Client: The target is a LytTR family DNA-binding domain-containing protein from Clostridium, with this sequence: MEKILVLAKDESALKDLREFIENHENIKEFQLNTEGKEEQNFNLGVNKLPISKDGSVYFINYEDILYINVKGRELNIVTYNATHTCEESLTFIENRLKGNTFMKCHRSYIVNLTKVNKITHWVNGIYLLELEGIEEKVPVSRSYYKDLKLILEI

The starting design is a 93-residue minibinder: SEYELNPSPETELPLLKFLKKMAEKDLKRVKSKKKRKQVKNEIEFIELEIKAAESGEKDGGPLYADIYGEDEDEYAKELKKFAKKHGIPLRKV

Predicted complex (target, then binder):
């Protein structure tokens, strides 16, 4: 489990940073002023996906996420240990994941590219992604496969 | 031969169900182990798309049908008839 340490000198900055973490993808560095001593930078390393469920916001480490899909009316975030449901649309989650290693690969799926072990042709220009540590395979539609090839330089 | 079909939101599910029926018929006739696996994979893909369409996920994009073998002309005729009946644009690619 990744822990995030946030240090701020005043309450206004801390409030803004909490809000930023809840609504944004990554914070790489935060500069602290420490009583006239040399300034220190720290890397927050925030790599968490905020999701809404039952009026609360939950944070899931990106490194734990294998893929995200929609089945029925539920958006499911599949991790190594559990499947988390949330109230957001796939499009909303996709936008929140911009600038990360996630890619929409099918109208119903977003995959974490860092978790892909193997790409296999399935049928009619559709491909399957085999992921670390799970048996489920993730489909890549024909149009998204063109984008996948460009990203992976294959 | 491969055919590209561009259904509307209203015709996608009927088209998918029609394609599944065609593949199921083909599975009963095809004897080669390799070809039978290909048809089974096609059926599995179509079932995935049916579930996606039923979930309300829109804009699946074009669908592709790969028709080959000794019954190619029969299946192509059936596909073209269905596409014409439902106003689904179809082209050979």
């Amino acid at each position: 489990m990744e822990k995030i340490l946030v240090l701020a000198k005043d309450e206004s900055a801390l409030k803004d940073l909490r809000e930023f973490i809840e609504n944004h993808e990554n914070i790489k560095e935060f500069q602290l002023n420490t009583e006239g001593k040399e300034e220190q930078n720290f890397n927050l390393g925030v790599n968490k996906l905020p999701i809404s469920k039952d009026g609360s916001v939950y944070f899931i480490n990106y490194e734990d996420i294998l893929y995200i899909n929609v089945k029925g009316r539920e958006l499911n975030i599949v991790t190594y240990n559990a499947t988390h449901t949330c109230e957001e649309s796939l499009t909303f989650i996709e936008n929140r994941l911009k600038g990360n290693t996630f890619m929409k690969c099918h109208r119903s799926y977003i995959v974490n590219l860092t978790k892909v072990n193997k790409i296999t042709h399935w049928v009619n220009g559709i491909y399957l992604l085999e992921l670390e540590g799970i048996e489920e395979k993730v489909p890549v539609s024909r149009s998204y496969y063109k984008d996948l090839k460009l990203i992976l330089e294959i | 031969s491969e055919y590209e079909l561009n259904p509307s939101p209203e015709t996608e599910l009927p088209l998918l169900k029609f394609l599944k029926k065609m593949a199921e018929k083909d599975l009963k006739r095809v004897k080669s182990k390799k070809k039978r696996k290909q048809v089974k994979n096609e059926i599995e893909f179509i079932e995935l798309e049916i579930k996606a369409a039923e979930s309300g996920e829109k804009d699946g994009g074009p669908l592709y049908a790969d028709i080959y073998g000794e019954d190619e002309d029969e299946y192509a005729k059936e596909l073209k008839k269905f596409a014409k009946k439902h106003g689904i644009p179809l082209r050979k690619v």

What does the site look like?

Consultant: The structures and binding effects discussed here are all predicted rather than measured. The binder's second helix supplies most of the interface. Its N41, E44, F45 and L48 cover a hydrophobic patch formed by target W122, V123, I126 and P139. Further along, E49, A52 and S55 meet a more polar region around target H106, R107 and G72. Binder E12 and E2 form salt bridges with target R107 and R142, respectively. Throughout, the residues we discuss numbered 70 and above are the target's, and the rest are the binder's.

Client: How does the mutant E12Q/E44K/S55K do?

Consultant: It is predicted to bind far worse than the start. Originally, E12 in the first helix pairs with R107, E44 rests against W122, and S55 hydrogen-bonds to the G72 backbone. The mutant has no reliable bound arrangement. Removing two acids and adding two lysines may suit this arginine-bearing site poorly, but no single substitution can be blamed.

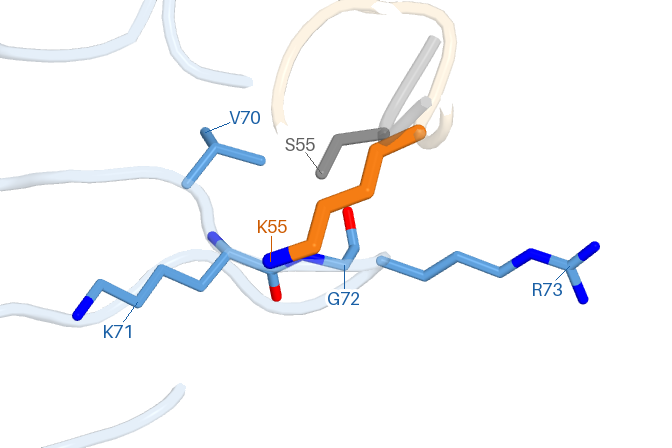
S55K is laid onto the earlier design's pose near target V70, K71, G72 and R73, with the old side chain gray, the new one orange and target residues blue. Dashes in these pictures mark polar contacts in a single prediction; the text follows the consensus of the predictions, so the two can differ.

Client: What about F45L?

Consultant: It scores far below the start. F45 lies against W122, V123 and I126, and with leucine the binder cannot be placed with confidence. Leucine is still hydrophobic, so the patch may need the broad face of an aromatic ring.

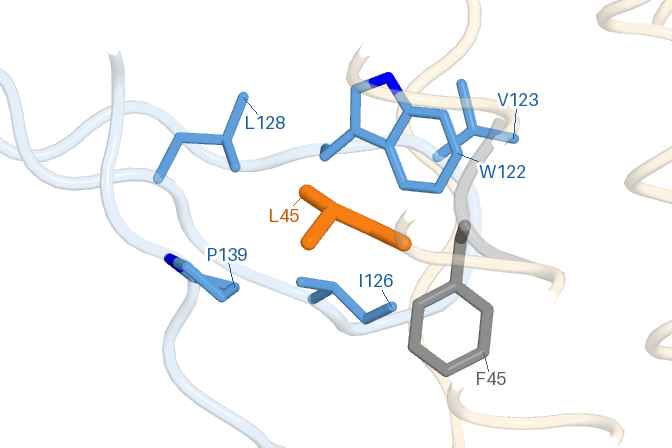
F45L is shown with target W122, V123, I126, L128 and P139.

Client: And E49S?

Consultant: Predicted binding is reduced relative to the start. E49 hydrogen-bonds to H106 and engages R107 through both a salt bridge and a backbone hydrogen bond. The mutant's placement is uncertain, plausibly because serine lacks glutamate's reach and charge.

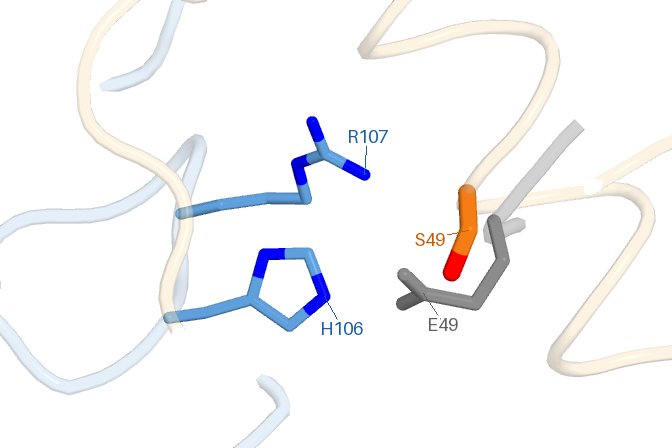
E49S is shown beside target H106 and R107.

Client: What happens with E42Y?

Consultant: Predicted affinity increases, and this mutant becomes the incumbent, the best design so far and the base for further substitutions. E42, on the second helix, only grazes V123 and N124, whereas tyrosine settles against V123. Its ring probably makes a better neighbor for valine than a carboxylate does.

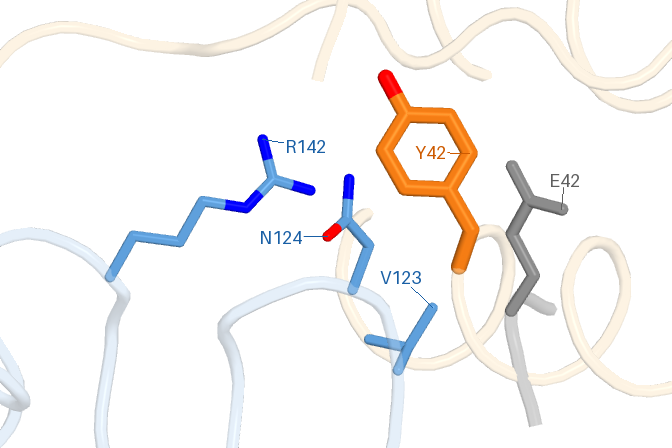
E42Y is shown with target V123, N124 and R142.

Client: How does N41L compare?

Consultant: It is computed to be strongly unfavorable. N41 sits against W122 and V123, and the leucine mutant finds no dependable pose. Those hydrophobic neighbors do not explain the loss; the position may prefer a small polar side chain despite them.

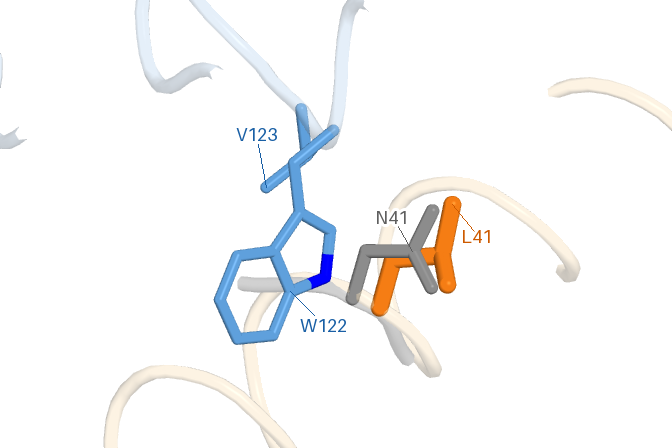
N41L is shown next to target W122 and V123.

Client: What does E57Q do?

Consultant: It scores above the incumbent and is carried forward. In the loop after the second helix, E57 only brushes V70, L90, R107 and S108. Glutamine nestles against V70 and R107 and makes a backbone hydrogen bond with the latter. A neutral amide may be easier to tuck in here than an acid, even beside an arginine.

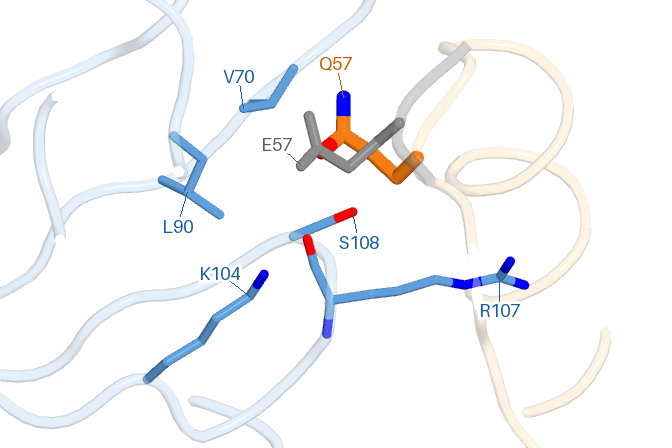
E57Q is shown among target V70, L90, K104, R107 and S108.

Client: And L5F/N41D/F45Y?

Consultant: This mutant is predicted to bind better, so all three substitutions stay. Position 5, in the first strand, has no consistent target contact either way. In the previous incumbent, N41 touches W122 and F45 touches W122 and I126; D41 and Y45 keep these contacts and each adds V123. A hydrogen bond from binder D66 to N124 disappears. Fuller coverage of the patch may explain the gain, though this mutant cannot apportion the credit.

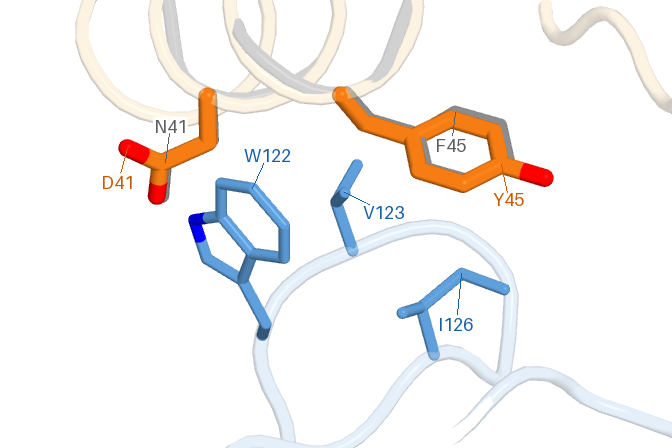
F45Y and N41D are shown with target W122, V123 and I126.

Client: What about K51E/A52S?

Consultant: Predicted binding is improved, and the pair joins the incumbent. On the second helix, K51 has no lasting contact, while E51 lies against K71 and hydrogen-bonds to the G72 backbone. S52 keeps alanine's contact with R107 and adds a hydrogen bond to S108. An acid probably suits the neighboring target lysine, and serine adds a hydroxyl with little bulk. Either or both could be responsible.

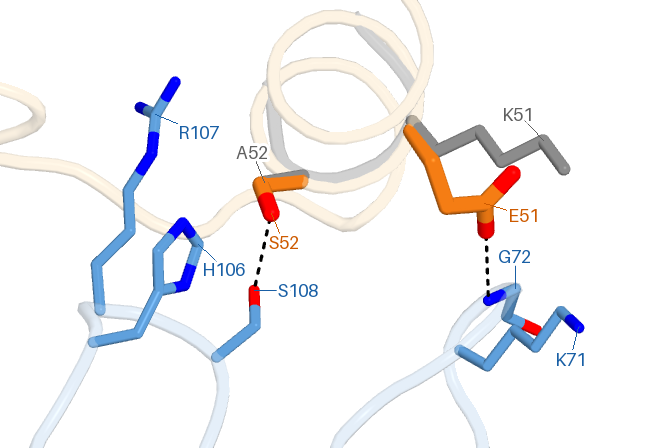
A52S and K51E are shown with target K71, G72, H106, R107 and S108.

Client: How does E49K fare?

Consultant: Predicted affinity decreases sharply. The incumbent's E49 bonds to H106 and R107, while the mutant has no well-defined docking position. Lysine would put a positive charge beside the arginine. Together with E49S, this points to a need for an acid here.

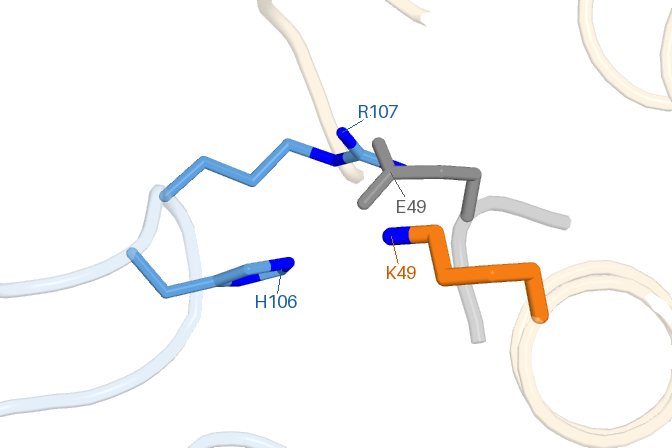
E49K is shown beside target H106 and R107.

Client: And E12P/L48T?

Consultant: It scores far below the incumbent. Beforehand, E12 pairs with R107 and L48 fits against H106 and P139; afterwards, no trustworthy complex emerges. Proline removes the charge and may distort the first helix, while threonine offers less hydrophobic surface than leucine. Their effects cannot be separated here.

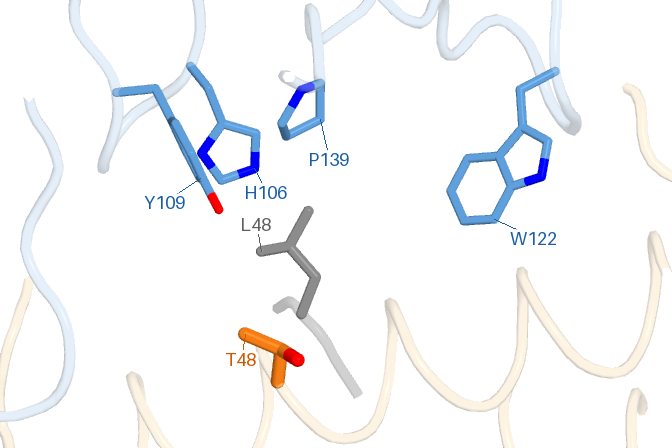
L48T is shown with target H106, Y109, W122 and P139.

Client: What happens with Y45V?

Consultant: It is predicted to bind worse. Valine still reaches W122, V123 and I126, but binder Y42 loses its contact with V123. As with F45L, an aliphatic side chain seems a poor replacement for a ring, which may also help position its neighbors.

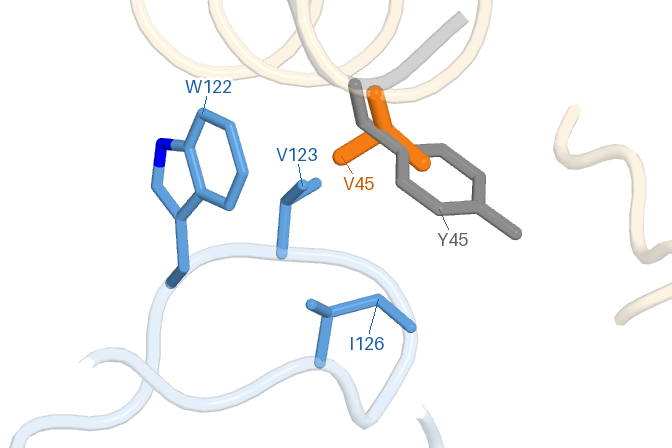
Y45V is shown against target W122, V123 and I126.

Client: What does E12F do?

Consultant: Predicted binding is greatly reduced. Phenylalanine leans on R107 but cannot replace the salt bridge, and binder E51 also loses its hydrogen bond to G72. This substitution isolates position 12 and suggests that charge pairing matters more there than simply touching the arginine.

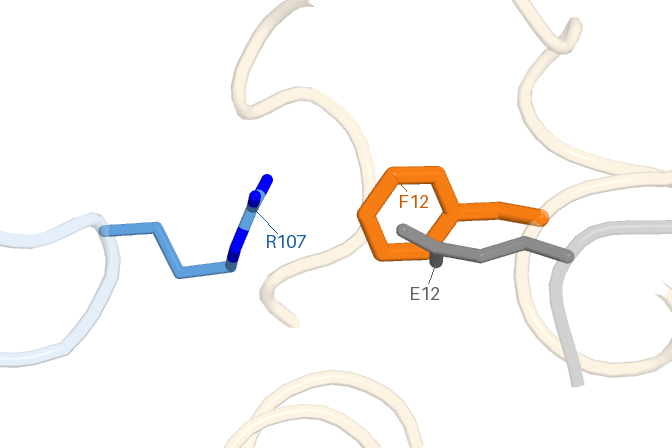
E12F is shown beside target R107.

Client: How about L48Q?

Consultant: It is computed to be highly unfavorable. L48 contacts H106 and P139, and with glutamine the binding pose becomes uncertain. A polar amide is probably costly in this spot, a reading that also fits the mutant containing L48T.

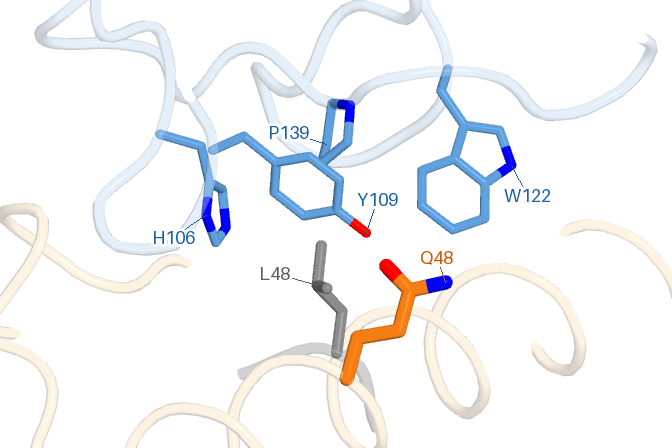
L48Q is shown with target H106, Y109, W122 and P139.

Client: And D41E/Q57E?

Consultant: The pair scores below the incumbent. E41 keeps W122 but loses V123. E57 retains its contact and backbone hydrogen bond with R107 but lets go of V70 and S108. Binder Y64 gains a backbone hydrogen bond to N124, evidently without making up the difference. The result agrees with the earlier preference for Q57, so the cost of D41E alone remains unknown.

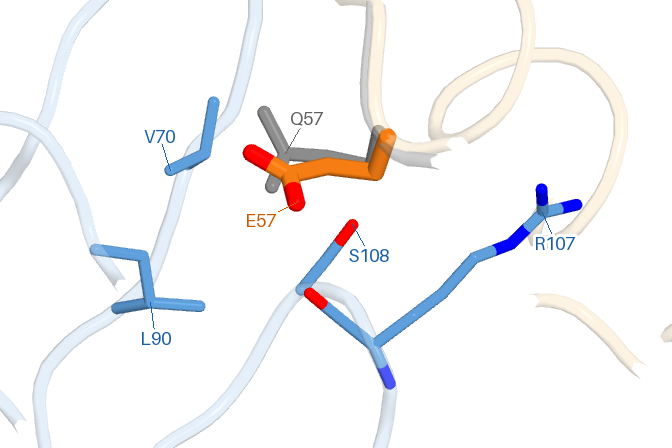
Q57E is shown among target V70, L90, R107 and S108.

Client: What about D41N?

Consultant: Predicted binding is essentially unchanged, and the incumbent keeps D41. Asparagine touches the same W122 and V123 and adds a hydrogen bond to the W122 backbone, with no evident benefit. Charge seems unimportant here, which suggests that the L5F/N41D/F45Y gain owes little to N41D.

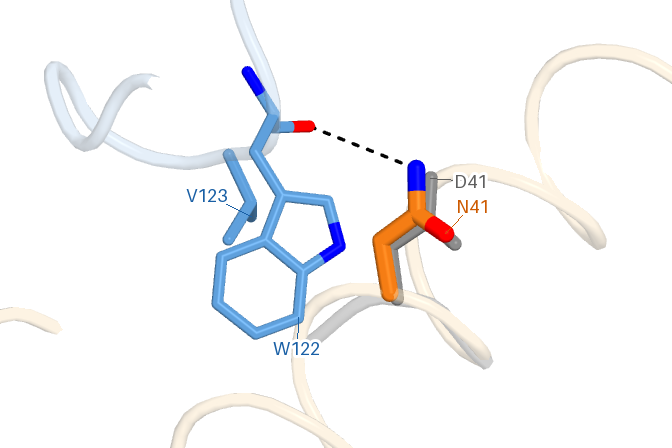
D41N is shown next to target W122 and V123.

Client: How does E44Y do?

Consultant: It is predicted to bind far worse. E44 rests on W122, whereas tyrosine moves to L128 and K137 and hydrogen-bonds to the K137 backbone. Nearby contacts shift: Y42 trades N124 for I126, Y45 trades W122 for P139, and D41 loses V123. Binder K37 also comes close to the like-charged K137. The looser hold on W122 and that repulsion probably outweigh the new contacts.

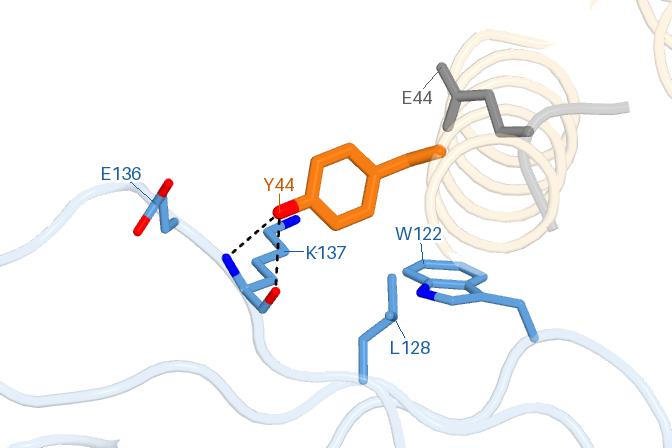
E44Y is shown with target W122, L128, E136 and K137.

Client: Which design is best overall?

Consultant: The one carrying L5F/N41D/E42Y/F45Y/K51E/A52S/E57Q. It is predicted to bind far better than the start, with a confidently modelled interface. Its sequence is: SEYEFNPSPETELPLLKFLKKMAEKDLKRVKSKKKRKQVKDYIEYIELEIESAESGQKDGGPLYADIYGEDEDEYAKELKKFAKKHGIPLRKV

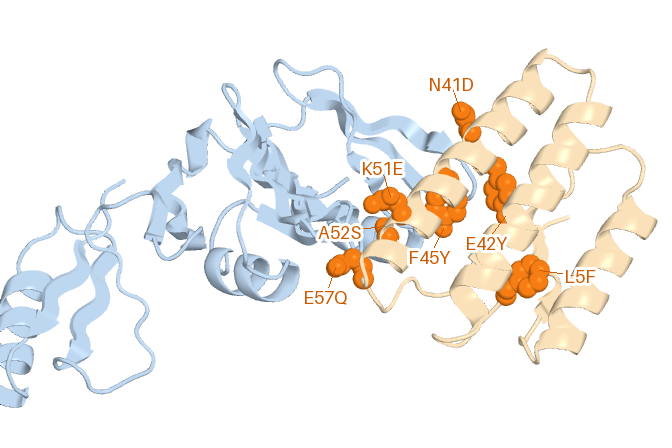
The final complex is shown with the target pale blue, the binder pale orange and the side chains that differ from the start as orange spheres.

Client: So what does this target want from a binder?

Consultant: The predictions favor a helix that spans both the hydrophobic patch and the polar region. Over W122, V123, I126 and P139, they favor an aromatic ring at binder position 45, tyrosine at 42, leucine at 48 and a short polar residue, aspartate or asparagine, at 41. Glutamate at 44 is preferred to tyrosine.

Around R107, they favor glutamates at 12 and 49 for salt bridges, but neutral glutamine at 57. E51 and S52 are favored as a pair, with hydrogen bonds to G72 and S108. Binder E2 and Y64 contact R142, though no mutant tests them.

The predictions argue against removing the acids that pair with R107, putting lysine at 49, making 48 polar, or replacing the ring at 45 with an aliphatic side chain. They also disfavor adding hydrophobic bulk indiscriminately: leucine at 41, phenylalanine at 12 and tyrosine at 44 each sharply reduce predicted binding.